# A helical minibinder against a Nonlabens adhesin head domain

## The starting design

The starting design is a 66-residue helical minibinder that lies across several strands and neighboring loops of its target, a putative auto-transporter adhesin head GIN domain-containing protein from Nonlabens. All structures and outcomes described here come from computation, and none was measured experimentally.

Target sequence: MKKIILIACLAIAGTINAQVSKDLNRFNRIKIDSNAQIEVHLSQTSKIQFSGSEDQLDQYIISNEVGTLELRTSNDKDSRYRIYTNDLKALQIEGNAIVTFKGFDTLDRLSIKTSKDALVDLGSIVVTNLVVDKDKDSTVRVAAASGATYRIDGKDTESI

Starting binder sequence: DNFMEKLFDKINEEEFKKNPDLIYFEAYDIMKKYYKKNGISKEKFVKDFEEMEKKLDKLEEKLKKQ

In silico complex, binder last:
């Protein structure tokens, strides 16, 4: 009994890493109302992966139409999502999500709108035409950009 | 009568030239909110926003030639 219970606890810990995957219509715009951690991956396929159940994921996908993916998730900062797309033009965050990127070297143009305490980390991506419209308390990390436009709390600024 | 057309007519061309993707997103949000509030179907929203996108694409192309 005690050994079986311990093995069950270890098995539960292992299954926490399992992921549900769902194919999506093509999109290059993402709207996020979430506190989760979200990785945006460069891929030729459009899909999303989530470490919870398929029923939860189906609830959280509010819309996947007209080139736009709209997510609204529960307030769970420990939740992780992977979003796969071949391009991103616009990202809008209405929560405290942490958004990072994998596989992109460059982006021609990208518009980012954040609120609250959101964090968008572009890492080493080079963005040729960047627009950022952020709340003062959110963070957008940019290593390299040209043709950039920045707004903080609705006011144009020279830097973020 | 045609909210999409009225919204398109109000677009500031100088702002659109500078920040085209933000204007697409703003139009998406404004139209979606209006259609939901007025009980207009999701199918009509999709159709009307696809038309808005076509109009914005044409406007962006026009402004590049200037």

The binder's helix 3 runs through the middle of the site. Its Phe25 rests on the target's Arg29, Ile30, Lys31, Ala90, Leu91 and Gln92, while its Tyr28 lies against Val66 and Thr68 and hydrogen-bonds to Glu70. Along the same helix, Asp21, Asp29 and Lys32 form salt bridges with the target's Arg109, Lys31 and Glu70, respectively.

Helix 4 covers the target's Glu65 and Val66 with Lys42, Val46 and Phe49, and its Glu53 and Glu60 pair with the target's Arg29 and Arg109. On helix 2, Glu15 pairs with the target's Arg151.

Each trial makes one or more swaps in the baseline, the best design up to that point, and is compared with it.

## Helix 2 and the middle of helix 3

Trial 1 evaluates F16M, and the resulting binder is predicted to hold the target about as tightly as the baseline. Neither phenylalanine nor methionine at this helix 2 position stays in contact with the target, which probably explains why one hydrophobic side chain can stand in for the other. The binder's Tyr24 comes to rest on the target's Arg29, with no evident benefit. The swap is not carried forward.

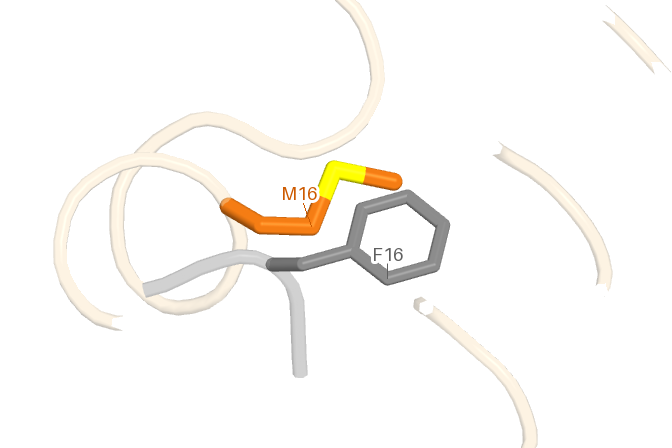
The F16M site, with no target residue near enough to draw; in the close-ups, the old side chain is gray, the new one orange and target residues blue. These views use one predicted model apiece and draw its polar contacts as dashes; the description keeps to bonds found in a majority of the models.

Carrying Y28K, the binder of trial 2 is predicted to be weaker than the baseline. Tyr28 on helix 3 offers a flat ring to the target's Val66 and Thr68 and a hydroxyl to Glu70. Lysine could in principle pair with that glutamate, but the variant cannot be placed reliably on the target. A flexible, charged chain seems a poor substitute for the ring, and Tyr28 stays.

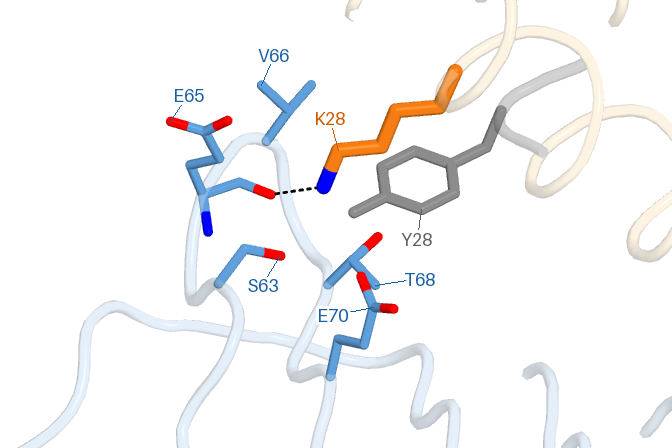
Y28K beside the target's Ser63, Glu65, Val66, Thr68 and Glu70.

Where F25M is made, in trial 3, predicted affinity climbs. Methionine at this central helix 3 position keeps the packing on the target's Arg29, Lys31 and Ala90 but gives up Ile30, Leu91 and Gln92. The binder's Val46 also loses touch with the target's Glu65. The gain therefore does not come from more extensive contact. A flexible hydrophobic chain may simply fit between the aliphatic stems of arginine and lysine more easily than a rigid ring. F25M enters the baseline.

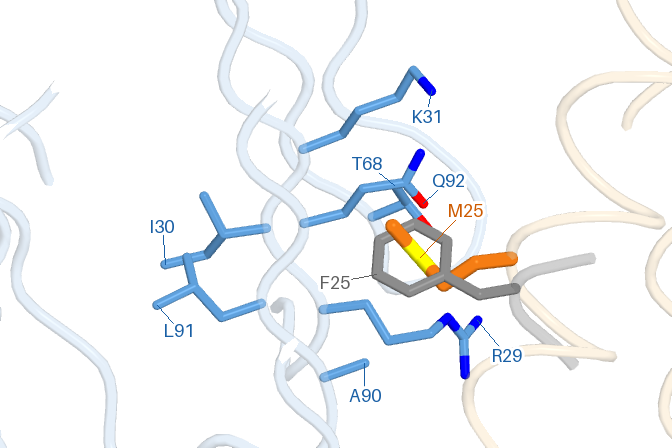
F25M with the target's Arg29, Ile30, Lys31, Ala90, Leu91 and Gln92.

## The Val66 loop and the basic patch

For V46K, in trial 4, the prediction is a loss in affinity. Val46 on helix 4 sits against the target's Val66, and lysine does the same without forming a salt bridge to nearby Glu65. The contacts alone do not explain the loss, although an unpaired charge beside a hydrophobic residue may be costly. Valine is retained.

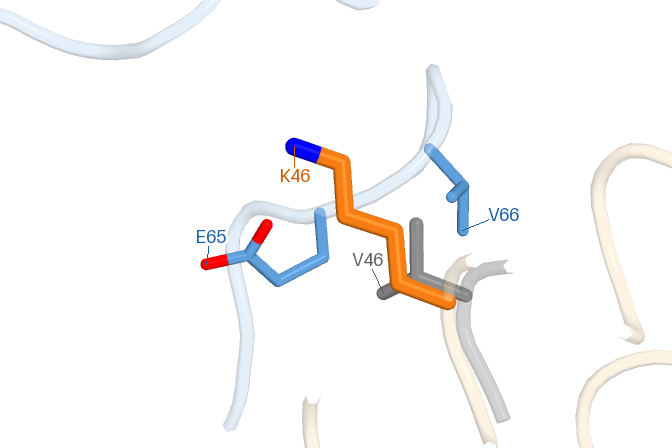
V46K next to the target's Glu65 and Val66.

If D21N+D29L+F49Y are made together, as in trial 5, predicted binding goes up sharply. On helix 3, Asp21 lies against the target's Lys89 and forms a salt bridge with Arg109. Asn21 keeps the Lys89 contact and trades the bridge for hydrogen bonds to the Arg109 side chain and the backbones of both residues. Its amide can donate hydrogen bonds as well as accept them, which may suit these loops better than a carboxylate.

Further along helix 3, Leu29 packs against the target's Lys31 where Asp29 forms a salt bridge. On helix 4, Tyr49 rests on the target's Val66 just as phenylalanine does. Elsewhere, the binder's Met25 reaches Ile30, its Glu26 pairs with Lys113 and its Glu50 meets Val66, while its Leu22 leaves Ser111. This trial cannot divide the credit among the swaps, and all three join the baseline.

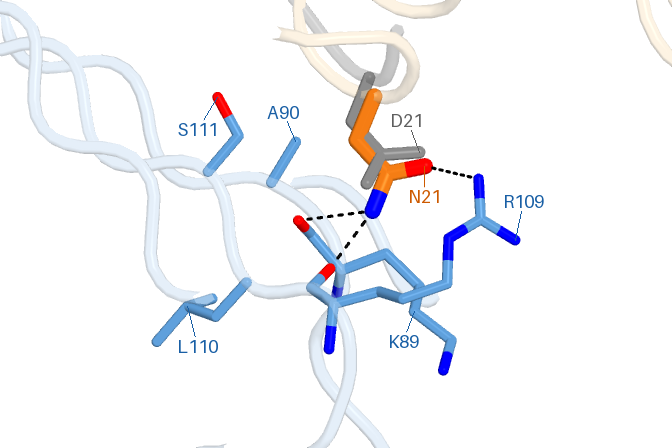
D21N with the target's Lys89, Ala90, Arg109, Leu110 and Ser111.

## Helix 3 and its flanking positions

Trial 6 examines L29F, which yields a binder predicted to be looser than the baseline. Leucine touches the target's Lys31, and the larger ring extends to Thr68 and Glu70 as well. The binder's Met25 gains Gln92, but its Glu26 loses the bridge to Lys113, its Tyr28 a hydrogen bond to Ser63, and its Glu50 the contact with Val66. The added bulk appears to shift the binder at the expense of these interactions. Leu29 remains.

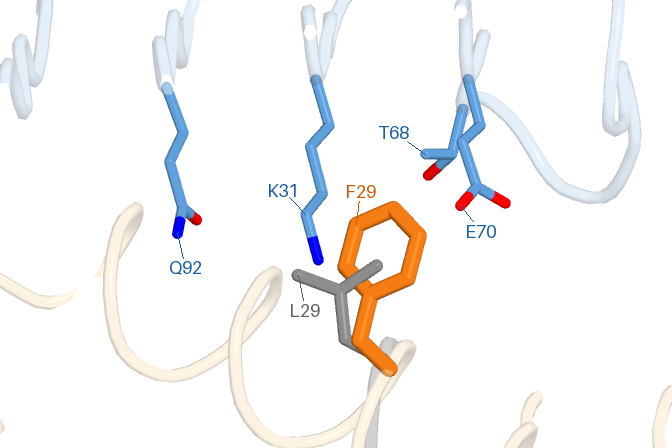
L29F among the target's Lys31, Thr68, Glu70 and Gln92.

With E15Q+Y28H+V46A, the binder of trial 7 is expected to be far weaker than the baseline. No dependable binding mode emerges. Glutamine removes the charge that pairs the binder's Glu15 with Arg151, and alanine shortens the side chain facing Val66. Histidine replaces a tyrosine that, in this baseline, hydrogen-bonds to the target's Ser63 and lies across Glu65, Val66 and Thr68. Any of these changes could contribute, and none is kept.

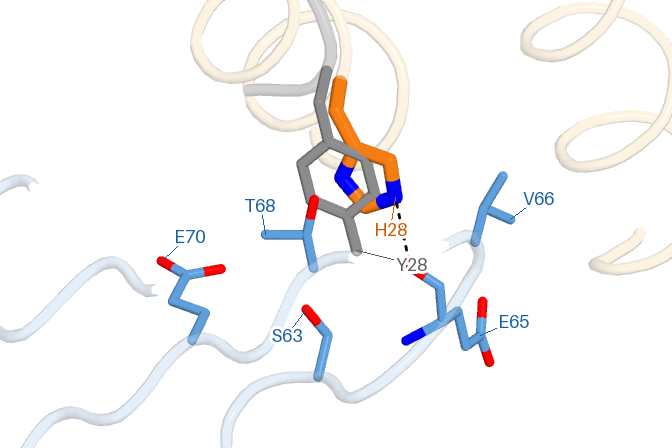
Y28H with the target's Ser63, Glu65, Val66, Thr68 and Glu70.

In trial 8, where L22H+M25I+E50W are introduced, predicted affinity falls steeply. The model is too uncertain to show new contacts. In the baseline, the binder's Leu22 leans on Lys113, its Met25 spans Arg29, Ile30, Lys31 and Ala90, and its Glu50 touches Val66. Histidine is more polar than leucine, isoleucine branches close to the helix backbone, and tryptophan needs much more room than glutamate. These effects cannot be separated, and the set is discarded.

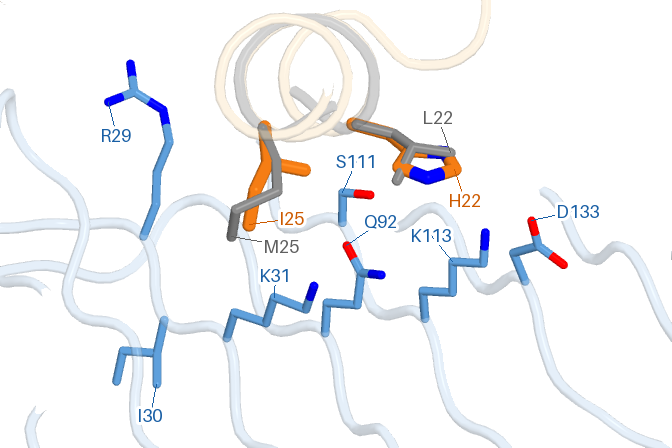
M25I and L22H with the target's Arg29, Ile30, Lys31, Gln92, Ser111, Lys113 and Asp133.

The prediction for N21G, in trial 9, is a large loss in affinity. Without a side chain, this helix 3 position gives up its hydrogen bonds to the target's Lys89 and Arg109 and makes a backbone hydrogen bond to Ser111 instead. The binder's Leu22 and Glu26 both part from Lys113, and its Met25 leaves Ala90, although its Tyr28 gains Glu70. The amide probably anchors this end of the helix, and glycine may also loosen the helix itself. Asn21 stays.

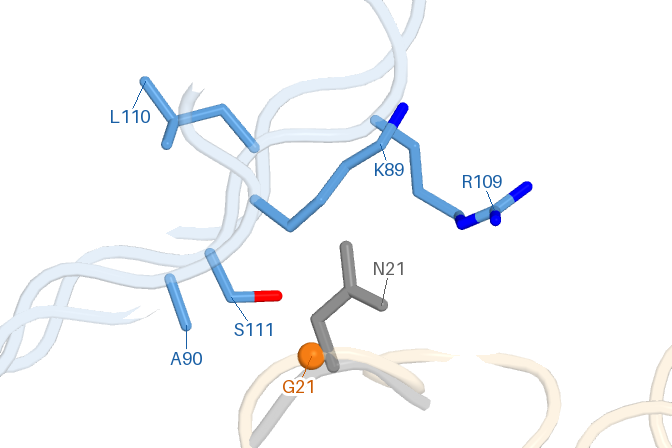
N21G with the target's Lys89, Ala90, Arg109, Leu110 and Ser111.

When E26Q+Y28L+L29Y are combined in trial 10, predicted binding goes down markedly. All three lie on helix 3. Glutamine cannot reproduce the salt bridge from Glu26 to the target's Lys113, leucine lacks the ring and hydroxyl that Tyr28 presents around Ser63, and tyrosine adds bulk over Lys31. The complex no longer takes on a well-defined arrangement, and no single swap can be blamed from this trial. The baseline is unchanged.

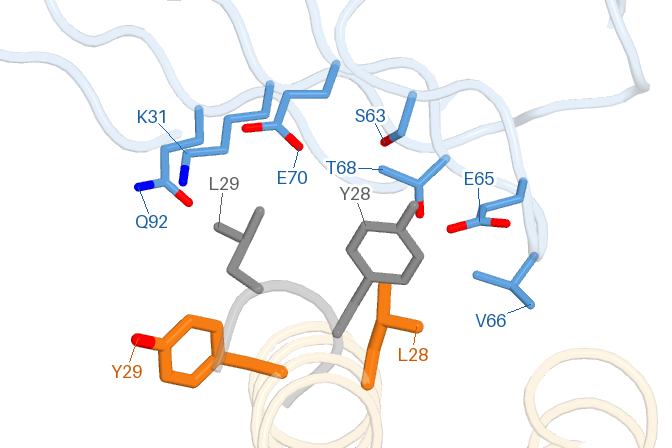
Y28L and L29Y with the target's Lys31, Ser63, Glu65, Val66, Thr68, Glu70 and Gln92.

## Helices 2 and 4 on either side of the site

Trial 11 tests Y49F, and the resulting binder is predicted to be much looser than the baseline. This reverses one swap from trial 5 and shows that the tyrosine matters in the present background. Both rings lie against the target's Val66. With phenylalanine, the binder's Glu50 loses Val66 and its Tyr28 gains Glu70. The hydroxyl has no identified partner on the target, so the contacts leave the size of the effect unexplained. Tyr49 is retained.

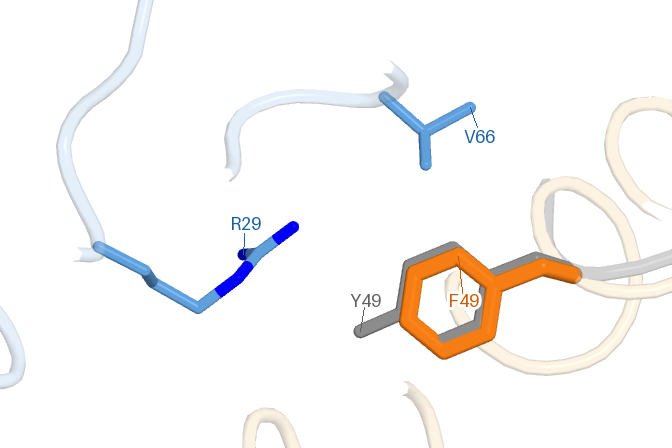
Y49F near the target's Arg29 and Val66.

Bearing E15Y, the binder of trial 12 is expected to be much weaker than the baseline. Glu15 on helix 2 forms a salt bridge with the target's Arg151, whereas tyrosine finds no lasting partner. The binder's Asn19 also loses a hydrogen bond to Ser111, and its Glu50 leaves Val66. New packing of Leu22 on the target's Ser111 and Tyr24 on its Arg29 does not compensate. The charge pair probably holds this edge of the interface in place, and Glu15 stays.

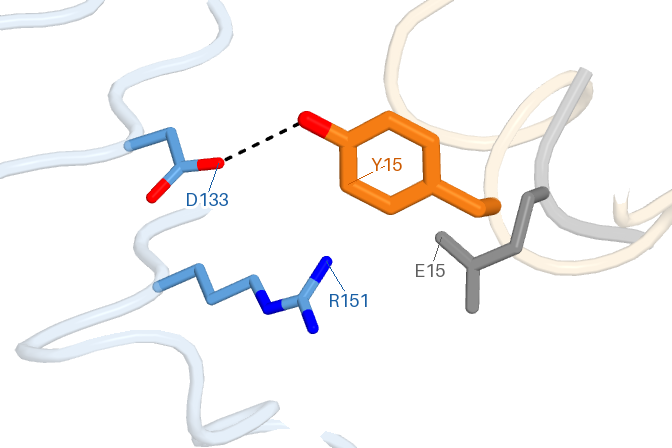
E15Y beside the target's Asp133 and Arg151.

Where P20Y+K42E+V46L are made, in trial 13, computed affinity drops sharply. Pro20 on helix 3 only grazes the target's Arg109, but proline may help start that helix. On helix 4, K42E turns a salt bridge with the target's Glu65 into a likely repulsion, and V46L enlarges the side chain against Val66. These explanations remain tentative, because the swaps come together and the binder's position on the target is unresolved. None is carried forward.

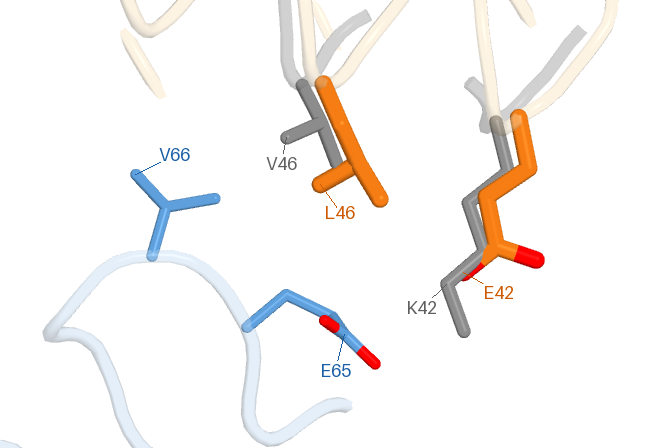
V46L and K42E with the target's Glu65 and Val66.

## Along helix 3

For M25S, in trial 14, the model points to a large loss in affinity. Serine hydrogen-bonds to the target's Gln92 but abandons the packing on Arg29, Ile30, Lys31 and Ala90. Taken with the phenylalanine comparison, this suggests that the position needs a side chain long and hydrophobic enough to cover the strands, preferably a flexible one. Met25 remains.

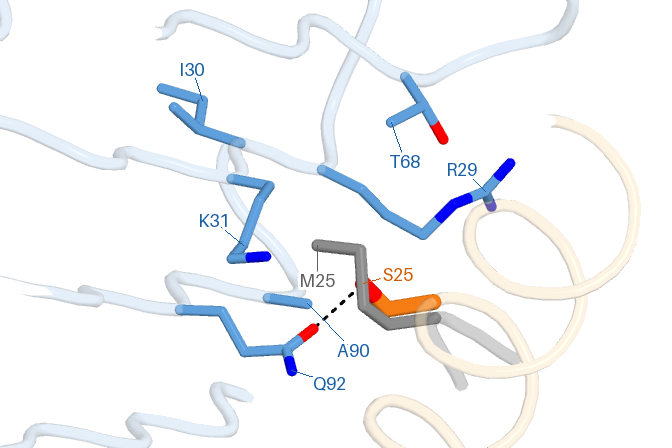
M25S with the target's Arg29, Ile30, Lys31, Thr68, Ala90 and Gln92.

If K36E is made, as in trial 15, predicted binding goes up. Neither residue at this helix 3 position makes sustained contact with the target. Elsewhere, the binder's Tyr24 settles on Arg29 and its Val46 on Glu65, while its Tyr28 moves off Val66. These shifts do not clearly explain the gain, since the Tyr24 contact also appears in trials 1 and 12. The charge reversal may act indirectly, through the binder's fold or its attraction to the largely basic site. K36E enters the baseline.

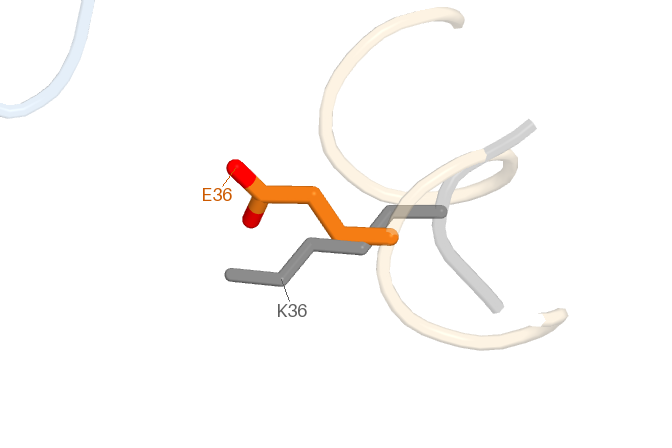
The K36E site, with no target residue near enough to draw.

Trial 16 evaluates L29Y alone, and the resulting binder is predicted to be far looser than the baseline. Leu29 now rests on the target's Lys31 and Glu70, but with tyrosine no credible complex is obtained. Together with L29F, this suggests that an aromatic ring is too bulky or rigid here and that a hydroxyl offers no remedy. Leucine is kept.

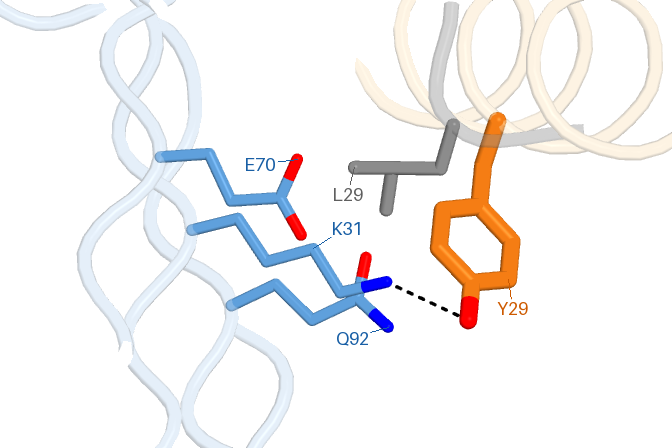
L29Y with the target's Lys31, Glu70 and Gln92.

## The final design and its interface

The best design overall is that of trial 15, which carries D21N+F25M+D29L+K36E+F49Y. It is predicted to bind much more strongly than the starting design, and its interface is modelled with confidence.

Final binder sequence: DNFMEKLFDKINEEEFKKNPNLIYMEAYLIMKKYYEKNGISKEKFVKDYEEMEKKLDKLEEKLKKQ

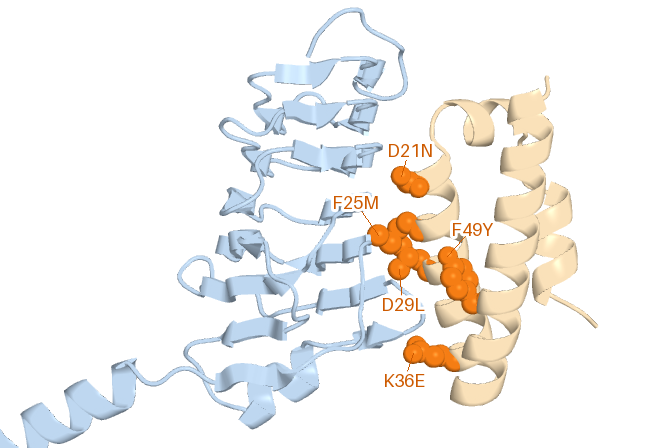
The whole final complex, with the target pale blue, the binder pale orange and side chains that differ from the start as orange spheres.

At the center of this site, the predictions favor nonaromatic hydrophobic side chains at binder positions 25 and 29: methionine over the target's Arg29, Ile30, Lys31 and Ala90, and leucine over Lys31 and Glu70. They favor asparagine at position 21, where it can hydrogen-bond to the backbone of the target's Lys89 and Arg109. Around the target's Val66 loop, they favor tyrosines at binder positions 28 and 49 and valine at 46.

At the rim, the predictions support keeping the binder's Glu15 opposite Arg151. The final model also pairs the binder's Lys18, Lys42, Glu53 and Glu60 with the target's Asp156, Glu65, Arg29 and Arg109, respectively, although none of these is tested alone. Glutamate is preferred to lysine at binder position 36, without direct contact.

The predictions argue against aromatic rings at binder position 29, very small residues at 21 or 25, lysine at 28 or 46, tyrosine at 15 and loss of the hydroxyl at 49. Overall, they favor side chains that fit this surface over those that merely touch more of it.